A histidine on a target helix, flanked by hydrophobic side chains and lying near a loop rich in proline and asparagine, was the most distinctive residue of this site on a GH-E family nuclease from Gulosibacter bifidus. The binder was a 71-residue minibinder. Every structure and every verdict on binding here came from computation, and none from experiment.

Target sequence: ENGIRLPYANDRPKIPLHVIIEVWHRSRNSQLDRISSGKLDLPEPGPNQMYVKLHPGDHSHTNVFEANDERWRIVEWDPNNPTSPRDWDMGHISGQEYRLLRDNYLGNHKSTQHFLKEYLNPKYYEVSDPYRNSSHTDELT

Starting binder sequence: SELRRRFDALEERYGRPISGFSAEQLELVNIFPRIFDNFLAKAEENGEDFDEFFEEFFESYEFLLEALADQ

Backbone model:
């Protein structure tokens, strides 16, 4: 048993503004490309809007869109005002949930820098609906 | 103002290299001055305390500028 306490053993690192903003821009730009190319059959969203997929059992929203065998709702967020309330989560694309990253870090003696590089990599996240993503969310923020 | 001087000093220290930035990097970098102007105006107009936000802002912006300066 180790007497040494590793950084972040009991706390998640705070996600910096530039990571949050990059995730929004990458997700929205990807979605706009899919809409413009016809791969996603939804109308073009407004300038600070994009769609998120709903959980199939989530009937709590009005203004739901149906496309590509999914149900969607609009989320709105202005990256120029990044403290505004968010009704979306940074969801993991590849199942790289915080618990998996933390366990690998604590169990395998990987450096703190390696852990932070993976945890803060915007490429592992997408804009997602919190309820649909709730089974993969490790901690409330 | 103190916040304006801090922002200007940061941009002077790192510079804004135009050559070598991808379109995606420029898009991301150019958001930060807009964020700063927005929150500075709110702080000056409303008298609201955004001290925690500005510390977070400067930490993120310095990180981004340092990463780009290393390219």
């Amino acid at each position: 048993e180790n007497g040494i306490r590793l950084p972040y053993a009991n706390d998640r690192p705070k996600i910096p503004l530039h990571v949050i903003i990059e995730v929004w821009h990458r997700s929205r730009n990807s979605q706009l490309d899919r809409i413009s190319s016809g791969k996603l059959d939804l109308p073009e969203p407004g300038p600070n809007q994009m769609y998120v997929k709903l959980h199939p059992g989530d009937h709590s929203h009005t203004n739901v869109f149906e496309a590509n065998d999914e149900r969607w709702r609009i989320v709105e967020w202005d990256p120029n005002n990044p403290t505004s309330p968010r009704d979306w989560d940074m969801g993991h694309i590849s199942g790289q949930e915080y618990r998996l990253l933390r366990d690998n870090y604590l169990g395998n003696h990987k450096s703190t820098q390696h852990f932070l590089k993976e945890y803060l990599n915007p490429k592992y996240y997408e804009v997602s609906d919190p309820y649909r993503n709730s089974s993969h969310t490790d901690e409330l923020t | 103002s103190e916040l304006r001087r801090r922002f200007d000093a940061l941009e002077e220290r790192y510079g804004r290299p135009i050559s070598g930035f991808s379109a995606e990097q420029l898009e991301l970098v150019n958001i930060f001055p807009r964020i700063f102007d927005n929150f500075l105006a709110k702080a000056e107009e409303n008298g609201e305390d955004f001290d925690e936000f500005f510390e977070e802002f400067f930490e993120s912006y310095e990180f981004l500028l340092e990463a780009l300066a290393d390219q």

That histidine, His18, shared its helix with Leu17, Ile21, Glu22 and His25, while the loop presented Pro79 through Ser84. The binder's second helix reached from the target helix to the loop, and its third met target Lys14, Leu17, His18 and Thr83. Each variant carried one binder mutation and was compared with the reference, meaning the best design up to that point, initially the starting sequence.

The mutation p.Phe39Ser replaced a ring in the binder's second helix that had rested against target Pro82 and Thr83. The variant was predicted to bind far worse. It could not be placed reliably on the target, probably because serine was too small to cover the loop surface that the ring had occupied.

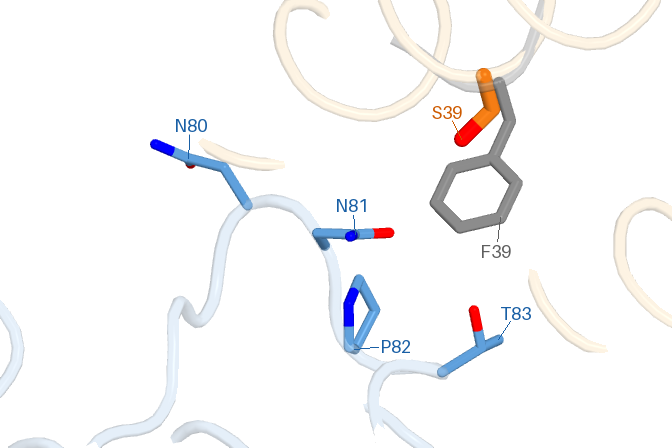
Binder p.Phe39Ser laid onto the reference pose, with the old side chain in gray, the new one in orange and target Asn80, Asn81, Pro82 and Thr83 in blue. The close-ups each come from a single predicted structure, whose polar contacts are dashed; the discussion ignores those that don't recur across predictions.

Further along that helix, p.Lys42Tyr changed a lysine that had been hydrogen-bonded to target Asn81. The predicted effect was strongly negative, and no dependable binding geometry emerged. A rigid, uncharged ring may have been a poor substitute for a flexible, positively charged chain beside the loop.

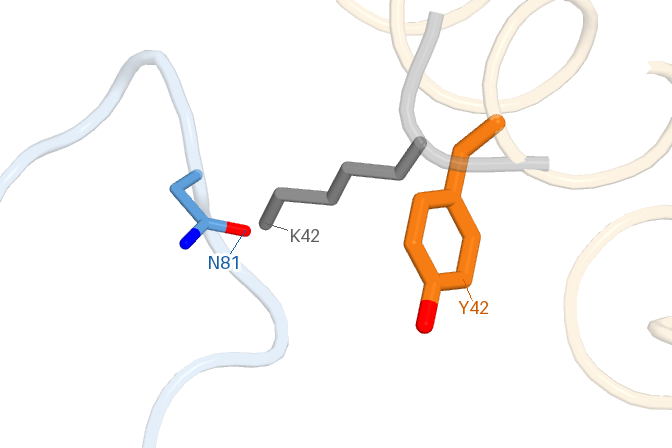
Binder p.Lys42Tyr beside target Asn81.

In the binder's third helix, p.Phe53Trp enlarged an aromatic residue that had touched both Leu17 on the target helix and Thr83 on the loop. This was expected to reduce affinity sharply. The binder's position became uncertain, suggesting that the space between these two target elements accommodated a phenyl ring more readily than an indole.

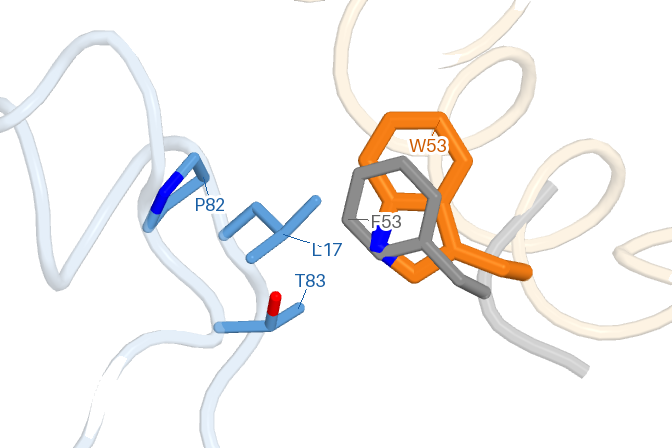
Binder p.Phe53Trp with target Leu17, Pro82 and Thr83.

With p.Ile35His, an imidazole took the place of a second-helix side chain that had lain against target Asn80 and Pro82. The result was a much poorer predicted binder with no well-defined complex. Proline offers a nonpolar face, which likely suited the aliphatic isoleucine better than a flat, polar histidine.

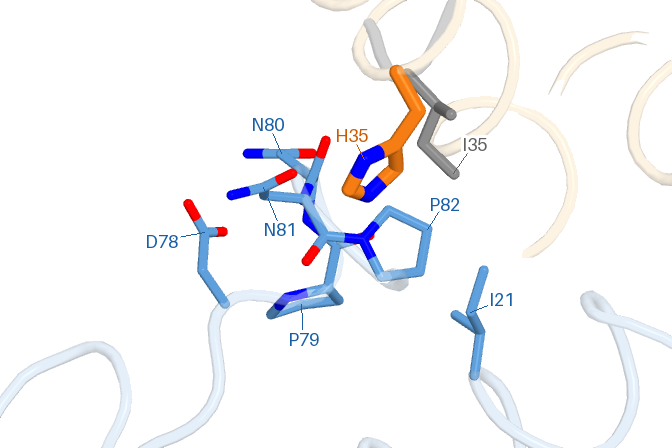
Binder p.Ile35His overlaid on the reference pose, with target Ile21 and Asp78 through Pro82.

The mutation p.Ser60Leu removed a third-helix hydroxyl that had formed a hydrogen bond with the backbone of target Leu17. It was predicted to be highly deleterious, and the model gave no trustworthy arrangement of the chains. Leucine could not supply that bond, and its bulk presumably prevented a close approach to the target backbone.

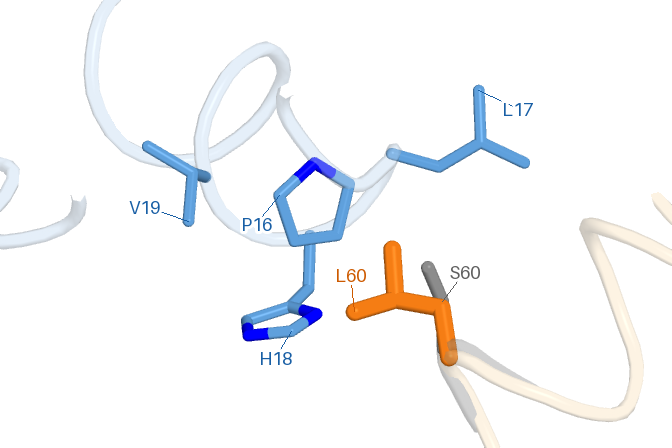
Binder p.Ser60Leu laid onto the reference pose near target Pro16, Leu17, His18 and Val19.

At the same position, p.Ser60Tyr exchanged the serine bonded to target Leu17 for a residue bearing its hydroxyl on a ring. Predicted binding was far worse than for the reference. No reliable placement was found, plausibly because tyrosine held its hydroxyl too far out and needed much more room.

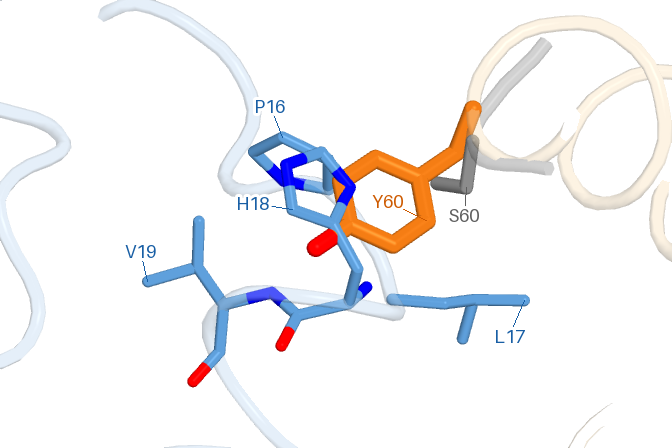
Binder p.Ser60Tyr superimposed on the reference pose, with target Pro16 through Val19.

One turn further along, p.Phe63Leu put an aliphatic side chain where a binder ring had contacted target His18. This was expected to enhance affinity, and the variant became the reference. Leu63 still lay against His18, binder Leu64 now joined it, and the backbone of binder Ser60 gained a hydrogen bond to the same histidine, although binder Arg34 stopped packing against target Asn80. The smaller side chain may have let the third helix settle more closely around His18.

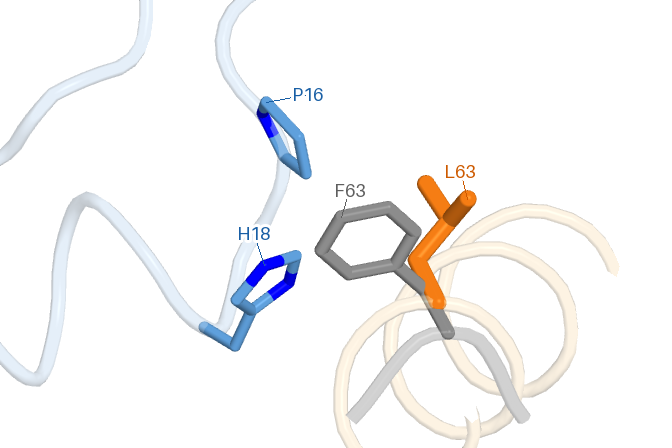
Binder p.Phe63Leu with target Pro16 and His18.

With Leu63 carried forward, p.Ser60Leu was tried in the new background. Here the binder serine had touched target Leu17 and made hydrogen bonds with the backbone of Leu17 and His18, as well as with the histidine side chain. The predicted effect was again strongly negative, leaving the complex ill defined. The change at position 63 had apparently done nothing to relax the need for a small polar residue at 60.

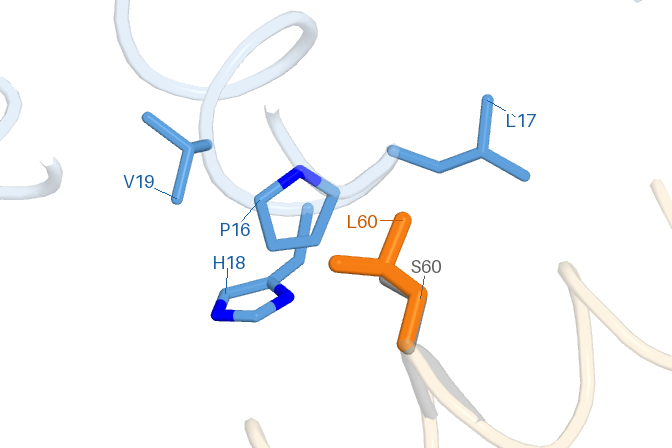
Binder p.Ser60Leu laid onto the pose of the Leu63 reference, beside target Pro16 through Val19.

The mutation p.Ile35Asp introduced a negative charge where the binder's isoleucine had met target Asn80 and Pro82. A large reduction in affinity was expected, and the variant had no credible docked position. Burying a carboxylate against proline would cost hydration with little in return. Together with the histidine variant, this pointed to a need for nonpolar packing at position 35.

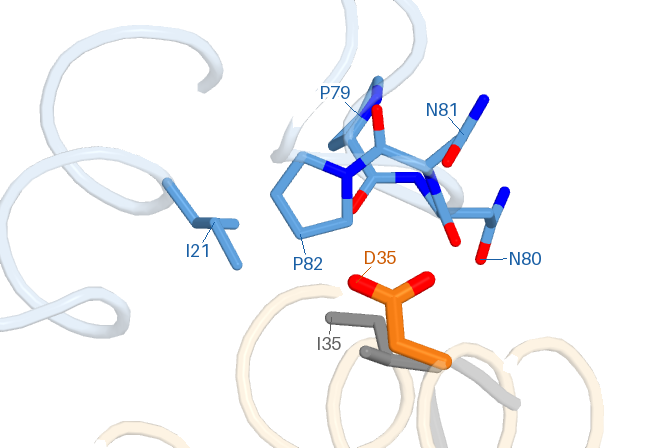
Binder p.Ile35Asp overlaid on the reference pose, with target Ile21 and Pro79 through Pro82.

In the third helix, p.Leu64Gln substituted an amide for the leucine that had come into contact with target His18. This variant was a far poorer predicted binder. Its contacts could not be assigned with confidence, but the result suggested that the histidine ring favored a hydrophobic neighbor here over another potential hydrogen-bonding partner.

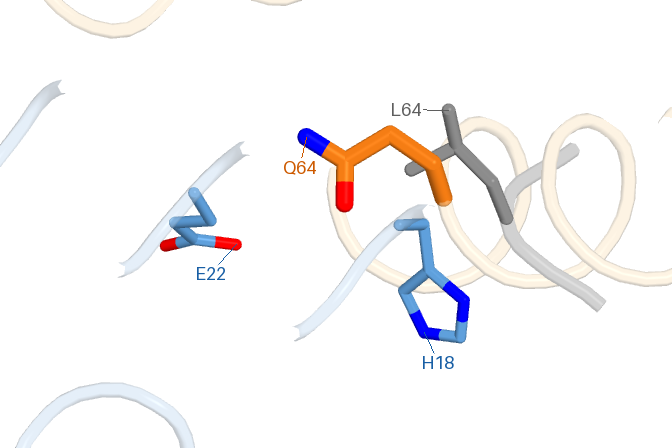
Binder p.Leu64Gln with target His18 and Glu22.

Near the start of the second helix, p.Glu24Phe replaced a glutamate that had formed a salt bridge with target Arg26 while sitting close to the like charge of target Glu22. The mutation was predicted to be roughly neutral and was not kept. The ring lay against target Glu22, His25 and Arg26, while binder Ser60 traded some hydrogen bonding to His18 for packing. New surface contact and relief of repulsion may have offset the lost polar interactions.

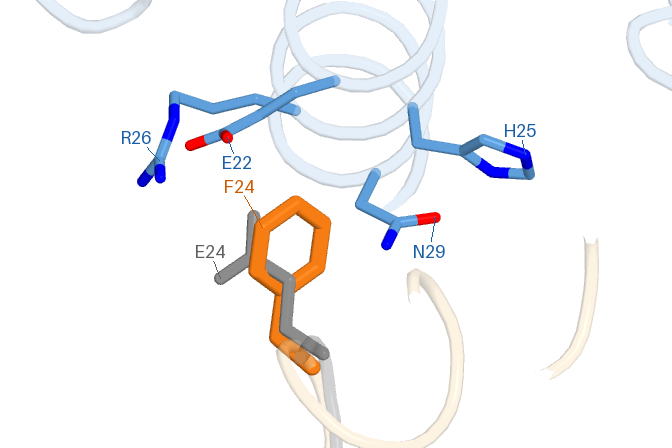
Binder p.Glu24Phe with target Glu22, His25, Arg26 and Asn29.

The mutation p.Phe39Tyr added a hydroxyl to the binder ring that had covered target Pro82 and Thr83. The variant was predicted to bind better and became the reference, now carrying both Tyr39 and Leu63. Tyrosine preserved the packing, extended it to target Asn81 and formed hydrogen bonds with the backbone and side chain of Thr83. Binder Lys42 meanwhile lost its hydrogen bond to Asn81. Given the serine result, the likely advantage was a ring that both covered the loop and held a hydroxyl within reach of its polar groups.

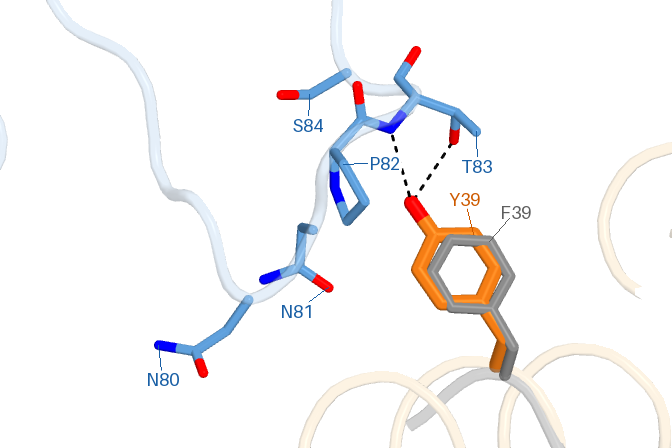
Binder p.Phe39Tyr with target Asn80 through Ser84.

In this background, p.Lys42Thr shortened a binder lysine that by then only grazed target Asn81. The predicted effect was negative, so lysine stayed. Threonine made no lasting contact with the target, and binder Phe32 lost its contact with target Leu17. So faint an interaction at position 42 did not readily explain the result, though lysine's charge or threonine's weaker preference for helices may have mattered.

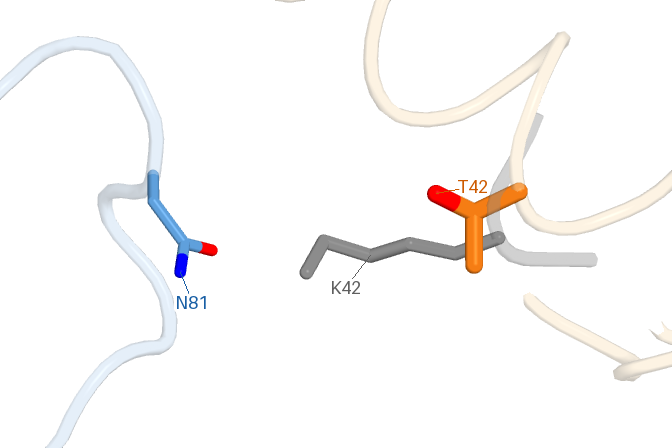
Binder p.Lys42Thr near target Asn81.

With p.Leu28Thr, a smaller, more polar residue replaced a second-helix leucine that had leaned on target Ile21 and Glu22. Predicted affinity was essentially unchanged, and the reference was retained. Threonine kept both contacts and also reached target His18, while binder Glu24 gained packing against target His25 and Arg26 and a hydrogen bond to Asn29. These additions may simply have compensated for the smaller hydrophobic surface.

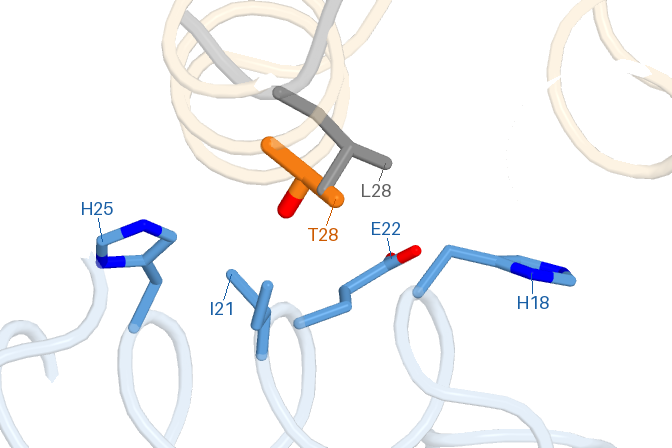
Binder p.Leu28Thr with target His18, Ile21, Glu22 and His25.

The mutation p.Ser60Gln placed a longer polar side chain at the binder position that had been hydrogen-bonded to target Leu17 and His18. It was predicted to be severely deleterious, with no convincing bound arrangement. Since glutamine can form hydrogen bonds, polarity alone seemed insufficient. Excess size was the simplest explanation common to leucine, tyrosine and glutamine.

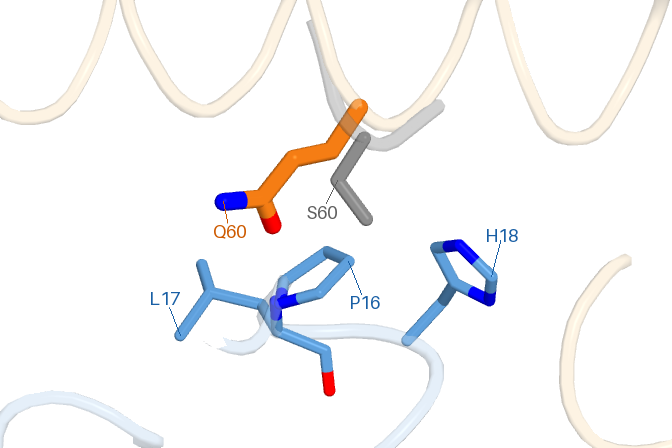
Binder p.Ser60Gln laid onto the reference pose, with target Pro16, Leu17 and His18.

In the third helix, p.Glu56Asp trimmed a glutamate that had lain along target Lys14 and formed a salt bridge with it. The variant was predicted to bind about as well as the reference and was not adopted. Aspartate retained the salt bridge without the packing, which suggested that charge mattered more than length here.

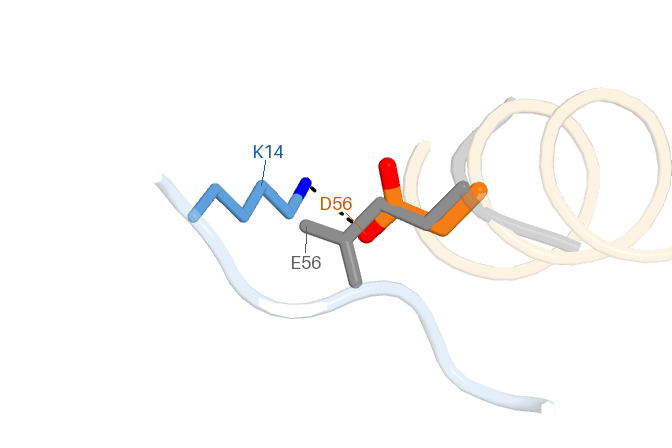
Binder p.Glu56Asp beside target Lys14.

The mutation p.Leu26Ile altered the branching of a second-helix residue that had made no persistent contact with the target. Its predicted effect was neutral, and leucine was kept. Isoleucine likewise stayed out of the interface, so this conservative exchange probably left the binding surface undisturbed.

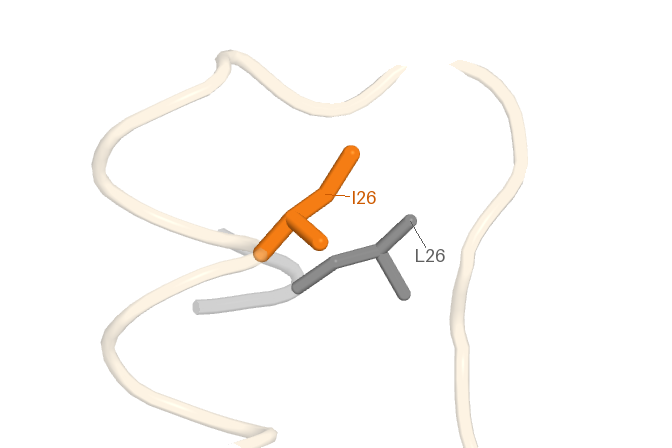
Binder p.Leu26Ile, with no target residue close enough to be drawn.

The best design overall was p.Phe39Tyr/p.Phe63Leu, a far better predicted binder than the starting sequence, with a confidently modelled interface.

Final binder sequence: SELRRRFDALEERYGRPISGFSAEQLELVNIFPRIFDNYLAKAEENGEDFDEFFEEFFESYELLLEALADQ

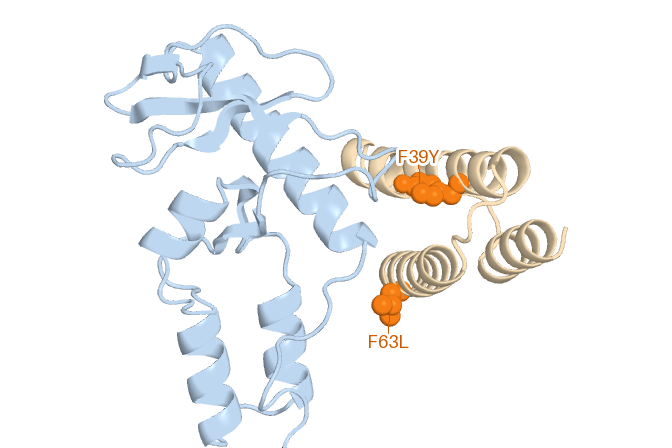
The whole final complex, with the target in pale blue, the binder in pale orange and the side chains changed by p.Phe39Tyr/p.Phe63Leu as orange spheres.

Taken together, the predictions favored a binder that held the target helix and loop at once. At the helix, they called for a small hydrogen-bonding serine at binder position 60, close to the backbone of target Leu17 and His18, and leucines at 63 and 64 against the histidine. At the loop, they favored nonpolar Ile35 against target Pro82, Tyr39 combining ring packing with hydrogen bonds to target Thr83, and Phe53 bridging back to target Leu17. Lysine was preferred at 42 despite its slight contact. Binder Ile31, Phe32, Arg34 and Asn38 also lined the interface but were never varied, while positions 24, 26 and 28 tolerated the substitutions tried and 56 accepted either acidic residue. The changes to avoid, by these predictions, were larger side chains at 53 or 60, polar or charged residues at 35, a polar amide at 64, tyrosine or threonine at 42, and loss of the aromatic ring at 39.